Side-chain preferences of a minibinder against a Bacteroidota N-acetyltransferase

The target was an N-acetyltransferase from Bacteroidota, with the sequence: MANPRTFDIEIDKLTRSIENAISGDSFKTQILELTADDLKRLKKSDWLFNWKYEAKQADKTTYKLVIEGNERIIQGLISIQDRGDHIFMALVESSKFNRGADKLYLGVPGNLVAFACKLSFDKGYAGYVSFESKTKLKEHYQKSLGAHVLFGNVMAIDTKAAHKLVNQYFPENS

The starting minibinder had the sequence: SIEIFLRVLFRTLMRAGVEGEELKKVFERHKKVVRENKEFIETFEYDHPKLKKIANDILRLLDND

The two are predicted to dock like this:
């Protein structure tokens, strides 16, 4: 079954990496393409969306957020589509253990979004990223990501907002 | 830049199949930017027939404004 198109993820603390929600300890992260082996290991109980289906879509690339040195434990996932003049974030999800009141790490959604912005800069799209928001979350994304409404529930992150996110999470590349 | 914004806007409208009255609402939302960048919209080399159609429909709305 196809995944819903709308973003319904809460953007928590914008961090330089991810942080343990209790101890405050920070961990260096990296973002890697999801592998076939990763797909075999996906625990259905950890994910709301069908990432096996999403990863098979030829016009999209799925990436995983991991702690450096611990590549088998997926902290979050993002599905990216190159639309020729900007990057589209098709789907974003934090692992179950990074959702809700008992989340283990903070900063997972912001990391993934900043990565999409970095890809946009790398492709020469000036940091432009778009996504479709759930109606009630548009203001949340305006405040947390600096996103703006294009029309309806379609939102975009422009060059200025993308630059801030990239500088926060990838300062060596700014 | 405004040029990138307009290209992203038009491509997104194309993919969403926005036309008619819905397209007019989008035009009204972005009318100032469209008016201020008319030459870019007229002269840009669009890579898809439907994208060029969106641009032309927007220009028609501007001319009738």
């Amino acid at each position: 079954m196809a995944n819903p198109r709308t973003f319904d993820i809460e953007i928590d603390k914008l961090t330089r990496s991810i942080e343990n929600a209790i101890s405050g300890d920070s961990f260096k992260t990296q973002i890697l393409e999801l592998t076939a082996d990763d797909l075999k290991r996906l625990k259905k109980s950890d994910w709301l969306f069908n990432w096996k289906y999403e990863a098979k879509q030829a016009d999209k690339t799925t990436y995983k957020l991991v702690i450096e040195g611990n590549e088998r434990i997926i902290q979050g996932l993002i599905s990216i589509q190159d639309r020729g003049d900007h990057i589209f974030m098709a789907l974003v999800e934090s692992s179950k253990f990074n959702r809700g009141a008992d989340k283990l790490y903070l900063g997972v959604p912001g990391n993934l979004v900043a990565f999409a912005c970095k890809l946009s800069f790398d492709k020469g799209y000036a940091g432009y990223v778009s996504f479709e928001s759930k109606t009630k979350l548009k203001e949340h994304y305006q405040k947390s990501l600096g996103a703006h409404v294009l029309f309806g529930n379609v939102m975009a992150i422009d060059t200025k907002a993308a630059h801030k996110l990239v500088n926060q999470y990838f300062p060596e590349n700014s | 830049s405004i040029e990138i914004f307009l290209r992203v806007l038009f491509r997104t409208l194309m993919r969403a199949g926005v036309e008619g009255e819905e397209l007019k609402k989008v035009f009204e939302r972005h009318k100032k930017v469209v008016r201020e960048n008319k030459e870019f919209i007229e002269t840009f080399e669009y890579d898809h027939p439907k994208l060029k159609k969106i641009a032309n429909d927007i220009l028609r709305l501007l001319d009738n404004d």

All structures described here were computed models of the binder on its target, and all binding outcomes were predictions drawn from them rather than measurements.

The first variant, F5L/R11D/T12I, was predicted to bind far worse than the starting design, which remained the incumbent, the best design so far. In the binder's original first helix, F5 had rested against target Y128 and L150, R11 had formed a salt bridge with target D85, and T12 had touched target F151. The variant could not be placed reliably on the target, so its contacts were uncertain. An aspartate facing D85 would plausibly turn attraction into repulsion, but the effects of the three edits could not be separated.

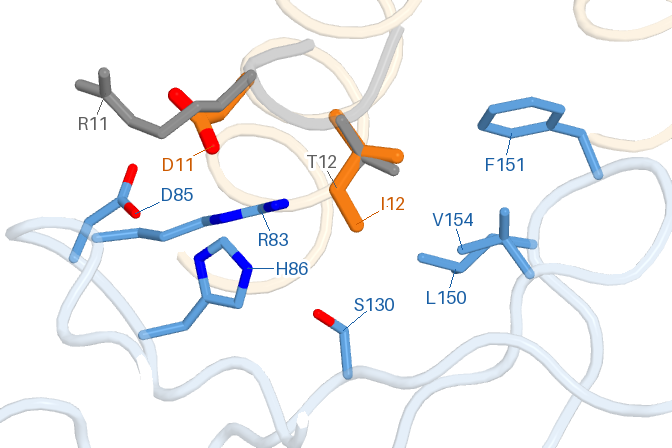
Binder edits T12I and R11D near target D85, H86 and F151, with old side chains in gray, new ones in orange and target residues in blue. Dashes in these pictures mark polar contacts in a single prediction; only those that persist from model to model count as bonds in the text.

R15P, further along the same helix, made predicted binding much weaker. The arginine had hydrogen-bonded to target Q81 and lain against target R83, whereas the proline variant gave no dependable model of the complex. Proline lacks the amide hydrogen needed for helical hydrogen bonding, so it may have distorted the helix that carried much of the interface.

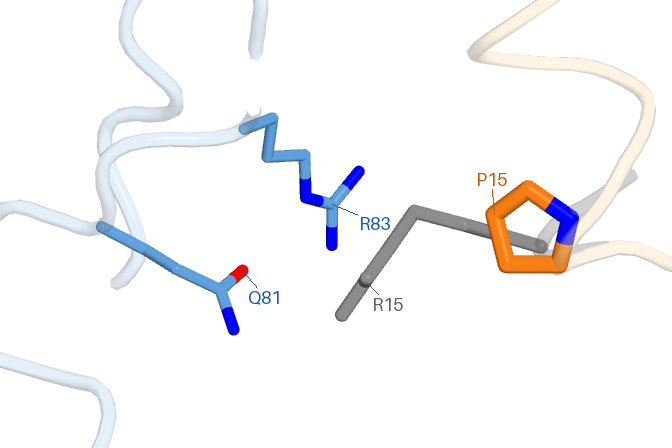
Binder edit R15P beside target Q81 and R83.

The combination L9W/L13I/H30I was expected to hurt binding severely. In the incumbent, binder L9 lay against target L150 and F151, binder L13 also met F151, and H30 in the binder's second helix hydrogen-bonded to the backbone of target L150. No trustworthy arrangement emerged for the variant. Tryptophan may have been too bulky, and an isoleucine side chain could not replace the histidine's hydrogen bond, but neither explanation was tested alone.

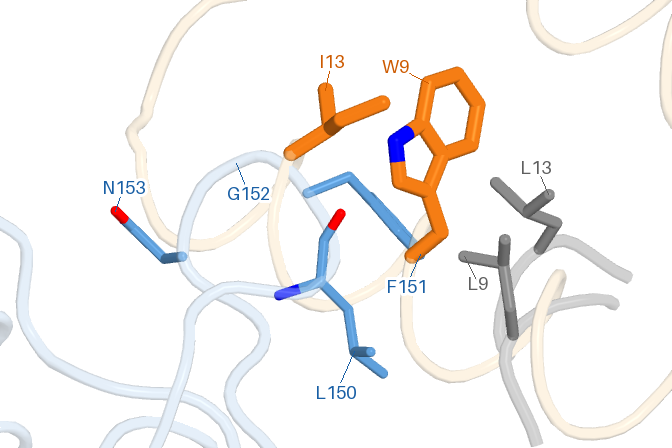
Binder edits L9W and L13I near target L150 and F151, with the variant superimposed on the earlier design's pose.

With R15Y, predicted binding was much stronger, and this variant became the incumbent. Tyrosine gave up the hydrogen bond to target Q81 but stayed against target R83, without bringing a second positive charge close to it. Relief of that repulsion was a likely reason for the gain, and an aromatic ring also suits the flat guanidinium group of arginine. Elsewhere, binder R11 gained contact with target H86 and binder R29 hydrogen-bonded to the backbone of target L150, while binder F5 lost contact with target Y128.

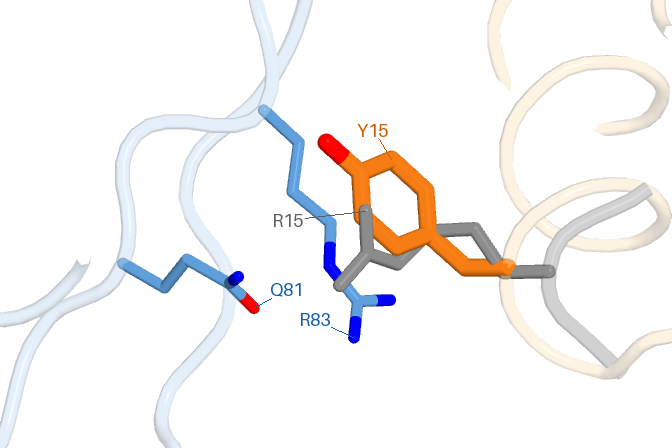
Binder edit R15Y beside target Q81 and R83.

V18I, in the loop after the binder's first helix, left predicted binding about the same and was not retained. Valine and isoleucine both lay against target F151, and binder L9 picked up contact with target L150. The site appeared to accept a slightly larger branched side chain without benefiting from it.

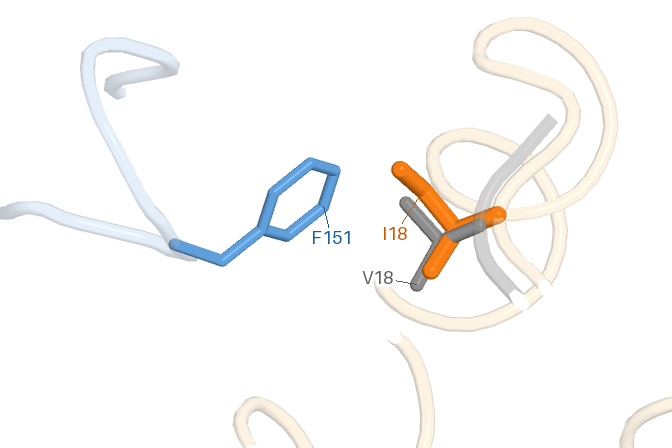
Binder edit V18I next to target F151.

The first-helix edit R7N made no appreciable difference to predicted binding, and the incumbent stood. Both arginine and asparagine only grazed target D85. Although it sat near an acidic residue, the positive charge at this position seemed to contribute little.

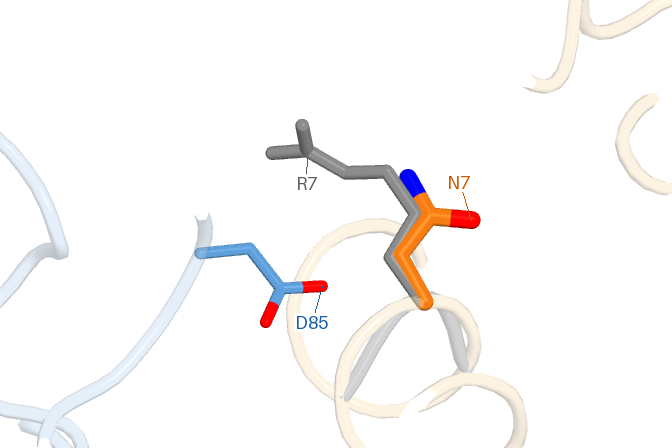
Binder edit R7N near target D85.

The variant S1R/L13F/Y15F was predicted to bind much worse than the incumbent. The binder's first residue remained at the fringe of target Y128, position 13 still met target F151, and position 15 still met target R83, while binder L9 gained contact with target L150. These contacts did not explain the loss. Crowding by a ring at position 13 and removal of the tyrosine hydroxyl were both possible causes, but no single edit could be blamed.

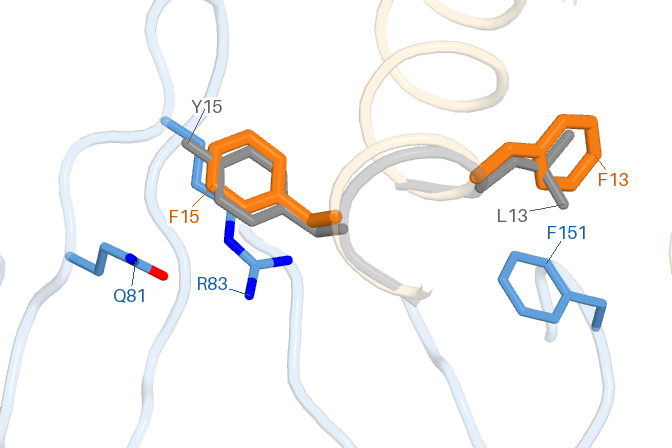
Binder edits Y15F and L13F with target Q81, R83 and F151.

R11Q weakened predicted binding sharply. In the incumbent, R11 lay along a target loop, touching R83, D85 and H86, hydrogen-bonding to the backbone of R83 and forming a salt bridge with D85. Glutamine preserved the backbone hydrogen bond and the contacts with D85 and H86, but lost the salt bridge and the packing against R83. This single edit suggested that a polar side chain was insufficient here, and that the charge and reach of arginine mattered.

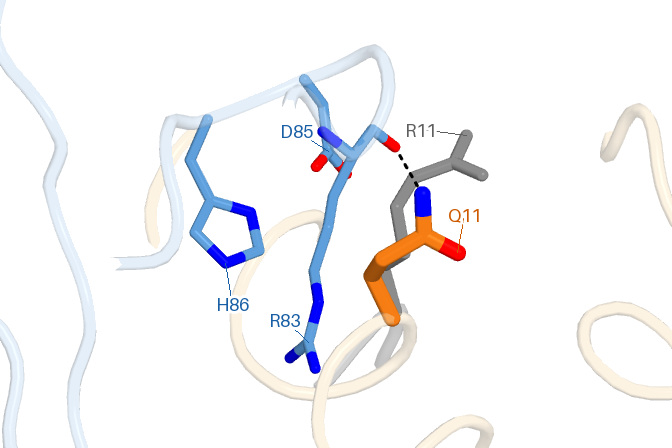
Binder edit R11Q with target R83, D85 and H86.

L9F, in the binder's first helix, was expected to hurt binding greatly. The leucine had touched target F151, and phenylalanine reached both L150 and F151. However, binder R29 in the second helix lost its contact with target V149 and its hydrogen bond to the backbone of target L150. The larger ring may have displaced the second helix from this target strand, so that a local gain in packing came at a greater cost nearby.

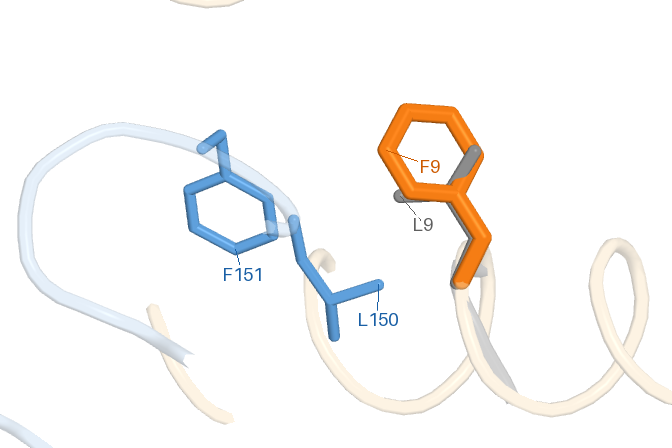
Binder edit L9F against target L150 and F151.

For Y15D, predicted binding was far weaker. Aspartate stayed against target R83, as tyrosine had, and added a salt bridge to it. At the same time, binder R11 lost its packing against R83 and binder R29 lost its hydrogen bond to the backbone of target L150. The new charge pair apparently did not make up for those losses and the missing ring, perhaps because a short carboxylate offers little packing surface and is costly to remove from water.

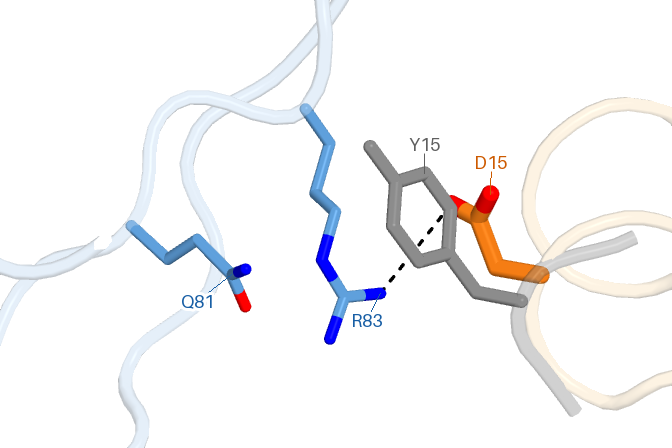
Binder edit Y15D beside target Q81 and R83.

The T12S variant was predicted to bind better and became the incumbent, carrying R15Y with it. Threonine at this first-helix position had touched target L150 and F151, whereas serine touched only F151. The contacts alone therefore gave no clear reason for the gain. Removing the methyl group may have eased a tight fit against the target strand, or the helix may have preferred an unbranched residue. Both readings were compatible with the earlier result for the variant containing T12I.

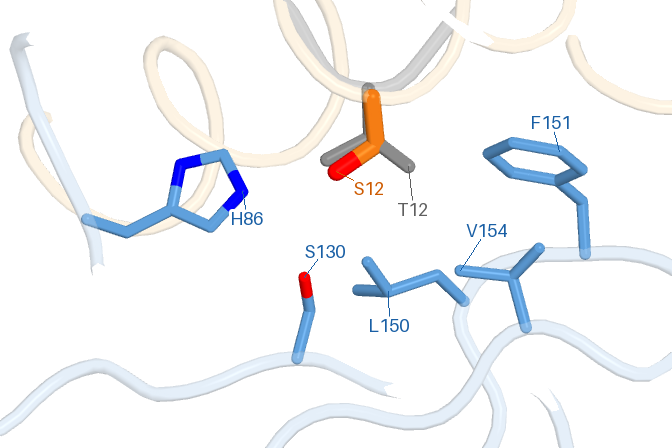
Binder edit T12S among target H86, S130, L150, F151 and V154.

Y15H was expected neither to help nor to hurt, and tyrosine was kept. Histidine lay against target R83 just as tyrosine had. Its ring is smaller, but also flat, polar and mostly uncharged at neutral pH, which suggested that these shared properties counted for more than the exact residue.

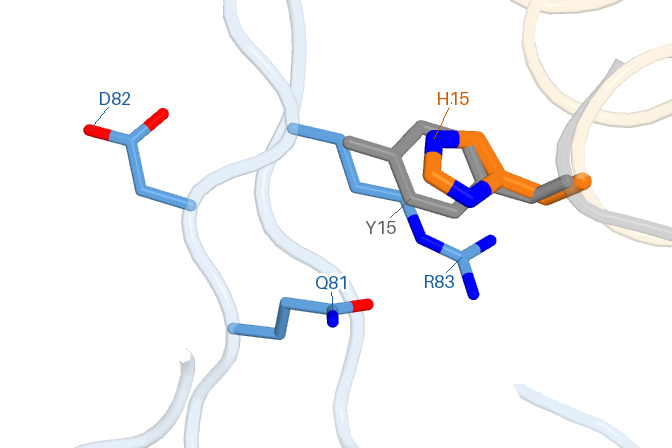
Binder edit Y15H with target Q81, D82 and R83.

Y15R, which restored the starting residue, gave weaker predicted binding. Arginine maintained the contact with target R83 but again put like charges close together. The preference for tyrosine thus held with either threonine or serine at binder position 12. Together with the aspartate and histidine variants, this pointed to a neutral ring as a better partner for R83 than either charged side chain.

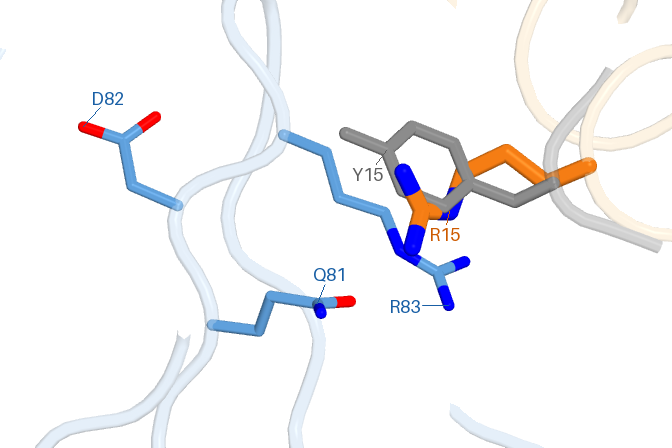
Binder edit Y15R with target Q81, D82 and R83.

The combination I2D/L13M/K38R was expected to help binding, and all three edits passed into the new incumbent. Only binder position 13 had a consistent target contact, with methionine replacing leucine against F151. Positions 2 and 38, in the first and second helices, had none before or after. Flexible methionine may have fitted the aromatic ring more comfortably, while an aspartate near the start of a helix can stabilize it. The gain could not be assigned to any one edit.

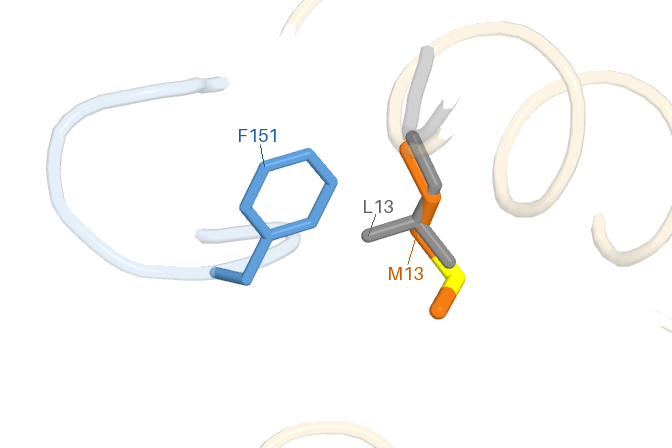
Binder edit L13M next to target F151.

With R7L/L9K/V26E, predicted binding became much weaker. Binder position 7 remained marginal to target D85. Binder L9 had packed against target L150 and F151, while lysine met only L150 and hydrogen-bonded to its backbone. In the second helix, V26 had rested on target F151, which glutamate merely brushed. Binder V18 also lost F151, and binder R11 lost its packing against target R83 and H86. New contacts from binder H48 to target G124, and from binder L51 and I54 to target D85, suggested that the binder had shifted. Placing charges in the hydrophobic cluster around F151 was a likely cause, although the edits were not tested separately.

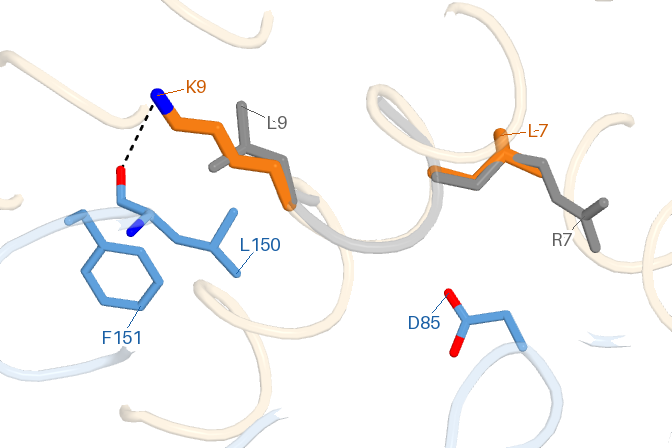
Binder edits L9K and R7L with target D85, L150 and F151.

I4Q, early in the first helix, was predicted to bind about as well as the incumbent and was not adopted. Glutamine kept the isoleucine's contact with target Y128 and added hydrogen bonds to the backbones of target D85 and Y125, while binder R7 settled against D85. The added bonds may simply have replaced those that the same groups would otherwise make with water.

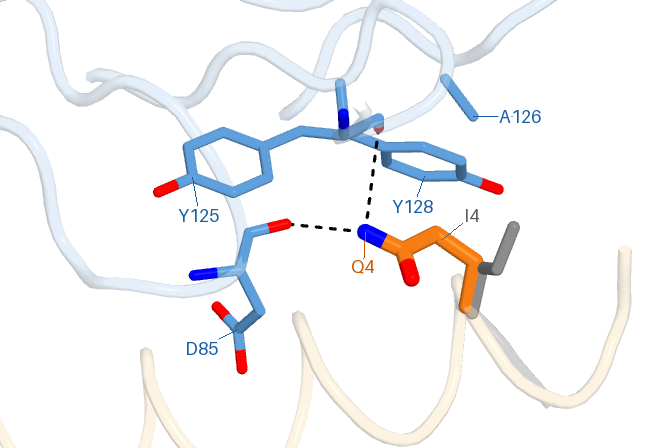
Binder edit I4Q among target D85, Y125, A126 and Y128.

M13I/V18I/F44A left predicted binding essentially unchanged, so the incumbent was retained. Binder positions 13 and 18 both stayed against target F151, loop position 44 had no persistent target contact with either side chain, and binder H30 gained packing against target L150. Unless the edits offset one another, methionine was not essential at position 13. The result also made L13I a less likely cause of the large predicted loss with L9W/L13I/H30I.

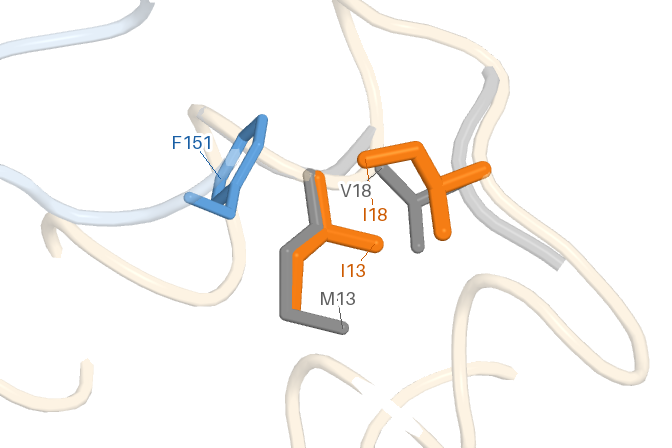
Binder edits M13I and V18I around target F151.

The best design overall carried I2D/T12S/L13M/R15Y/K38R. It was predicted to bind far better than the starting design, and its interface was modeled with confidence. Its sequence was: SDEIFLRVLFRSMMYAGVEGEELKKVFERHKKVVRENREFIETFEYDHPKLKKIANDILRLLDND

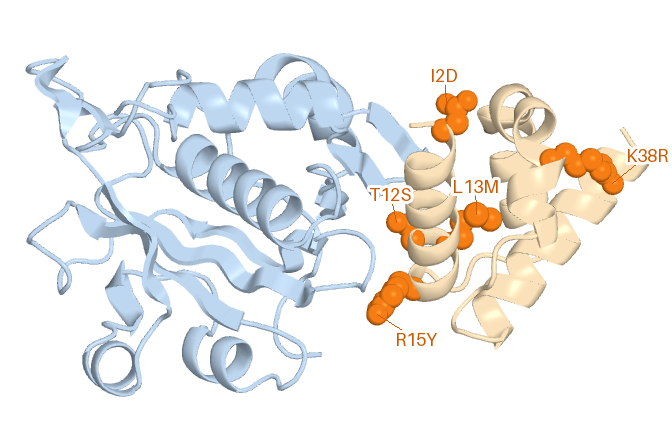
The whole final complex, with the target in pale blue, the binder in pale orange and side chains that differ from the start as orange spheres.

Taken together, the predictions favored a binder that surrounded target F151 with modestly sized, uncharged side chains. Binder L9, M13, A16, V18 and V26 formed this hydrophobic cluster, with serine preferred to threonine at position 12 and isoleucine tolerated at positions 13 and 18. Binder R29 and H30 hydrogen-bonded to the adjoining target backbone at V149 and L150, respectively. Binder I4 and V8 covered target Y128 and binder F5 met target L150, although of these only position 4 was edited alone, and it accepted glutamine. At the target loop containing R83, D85 and H86, the predictions favored arginine at binder position 11 to pair with D85, and a neutral polar ring, tyrosine or histidine, at position 15 to lie against R83. They disfavored glutamine in place of that arginine, proline or a charged residue at position 15, and a bulky aromatic residue at position 9. On the less direct evidence of combined edits, they also argued against charged side chains in the cluster around target F151.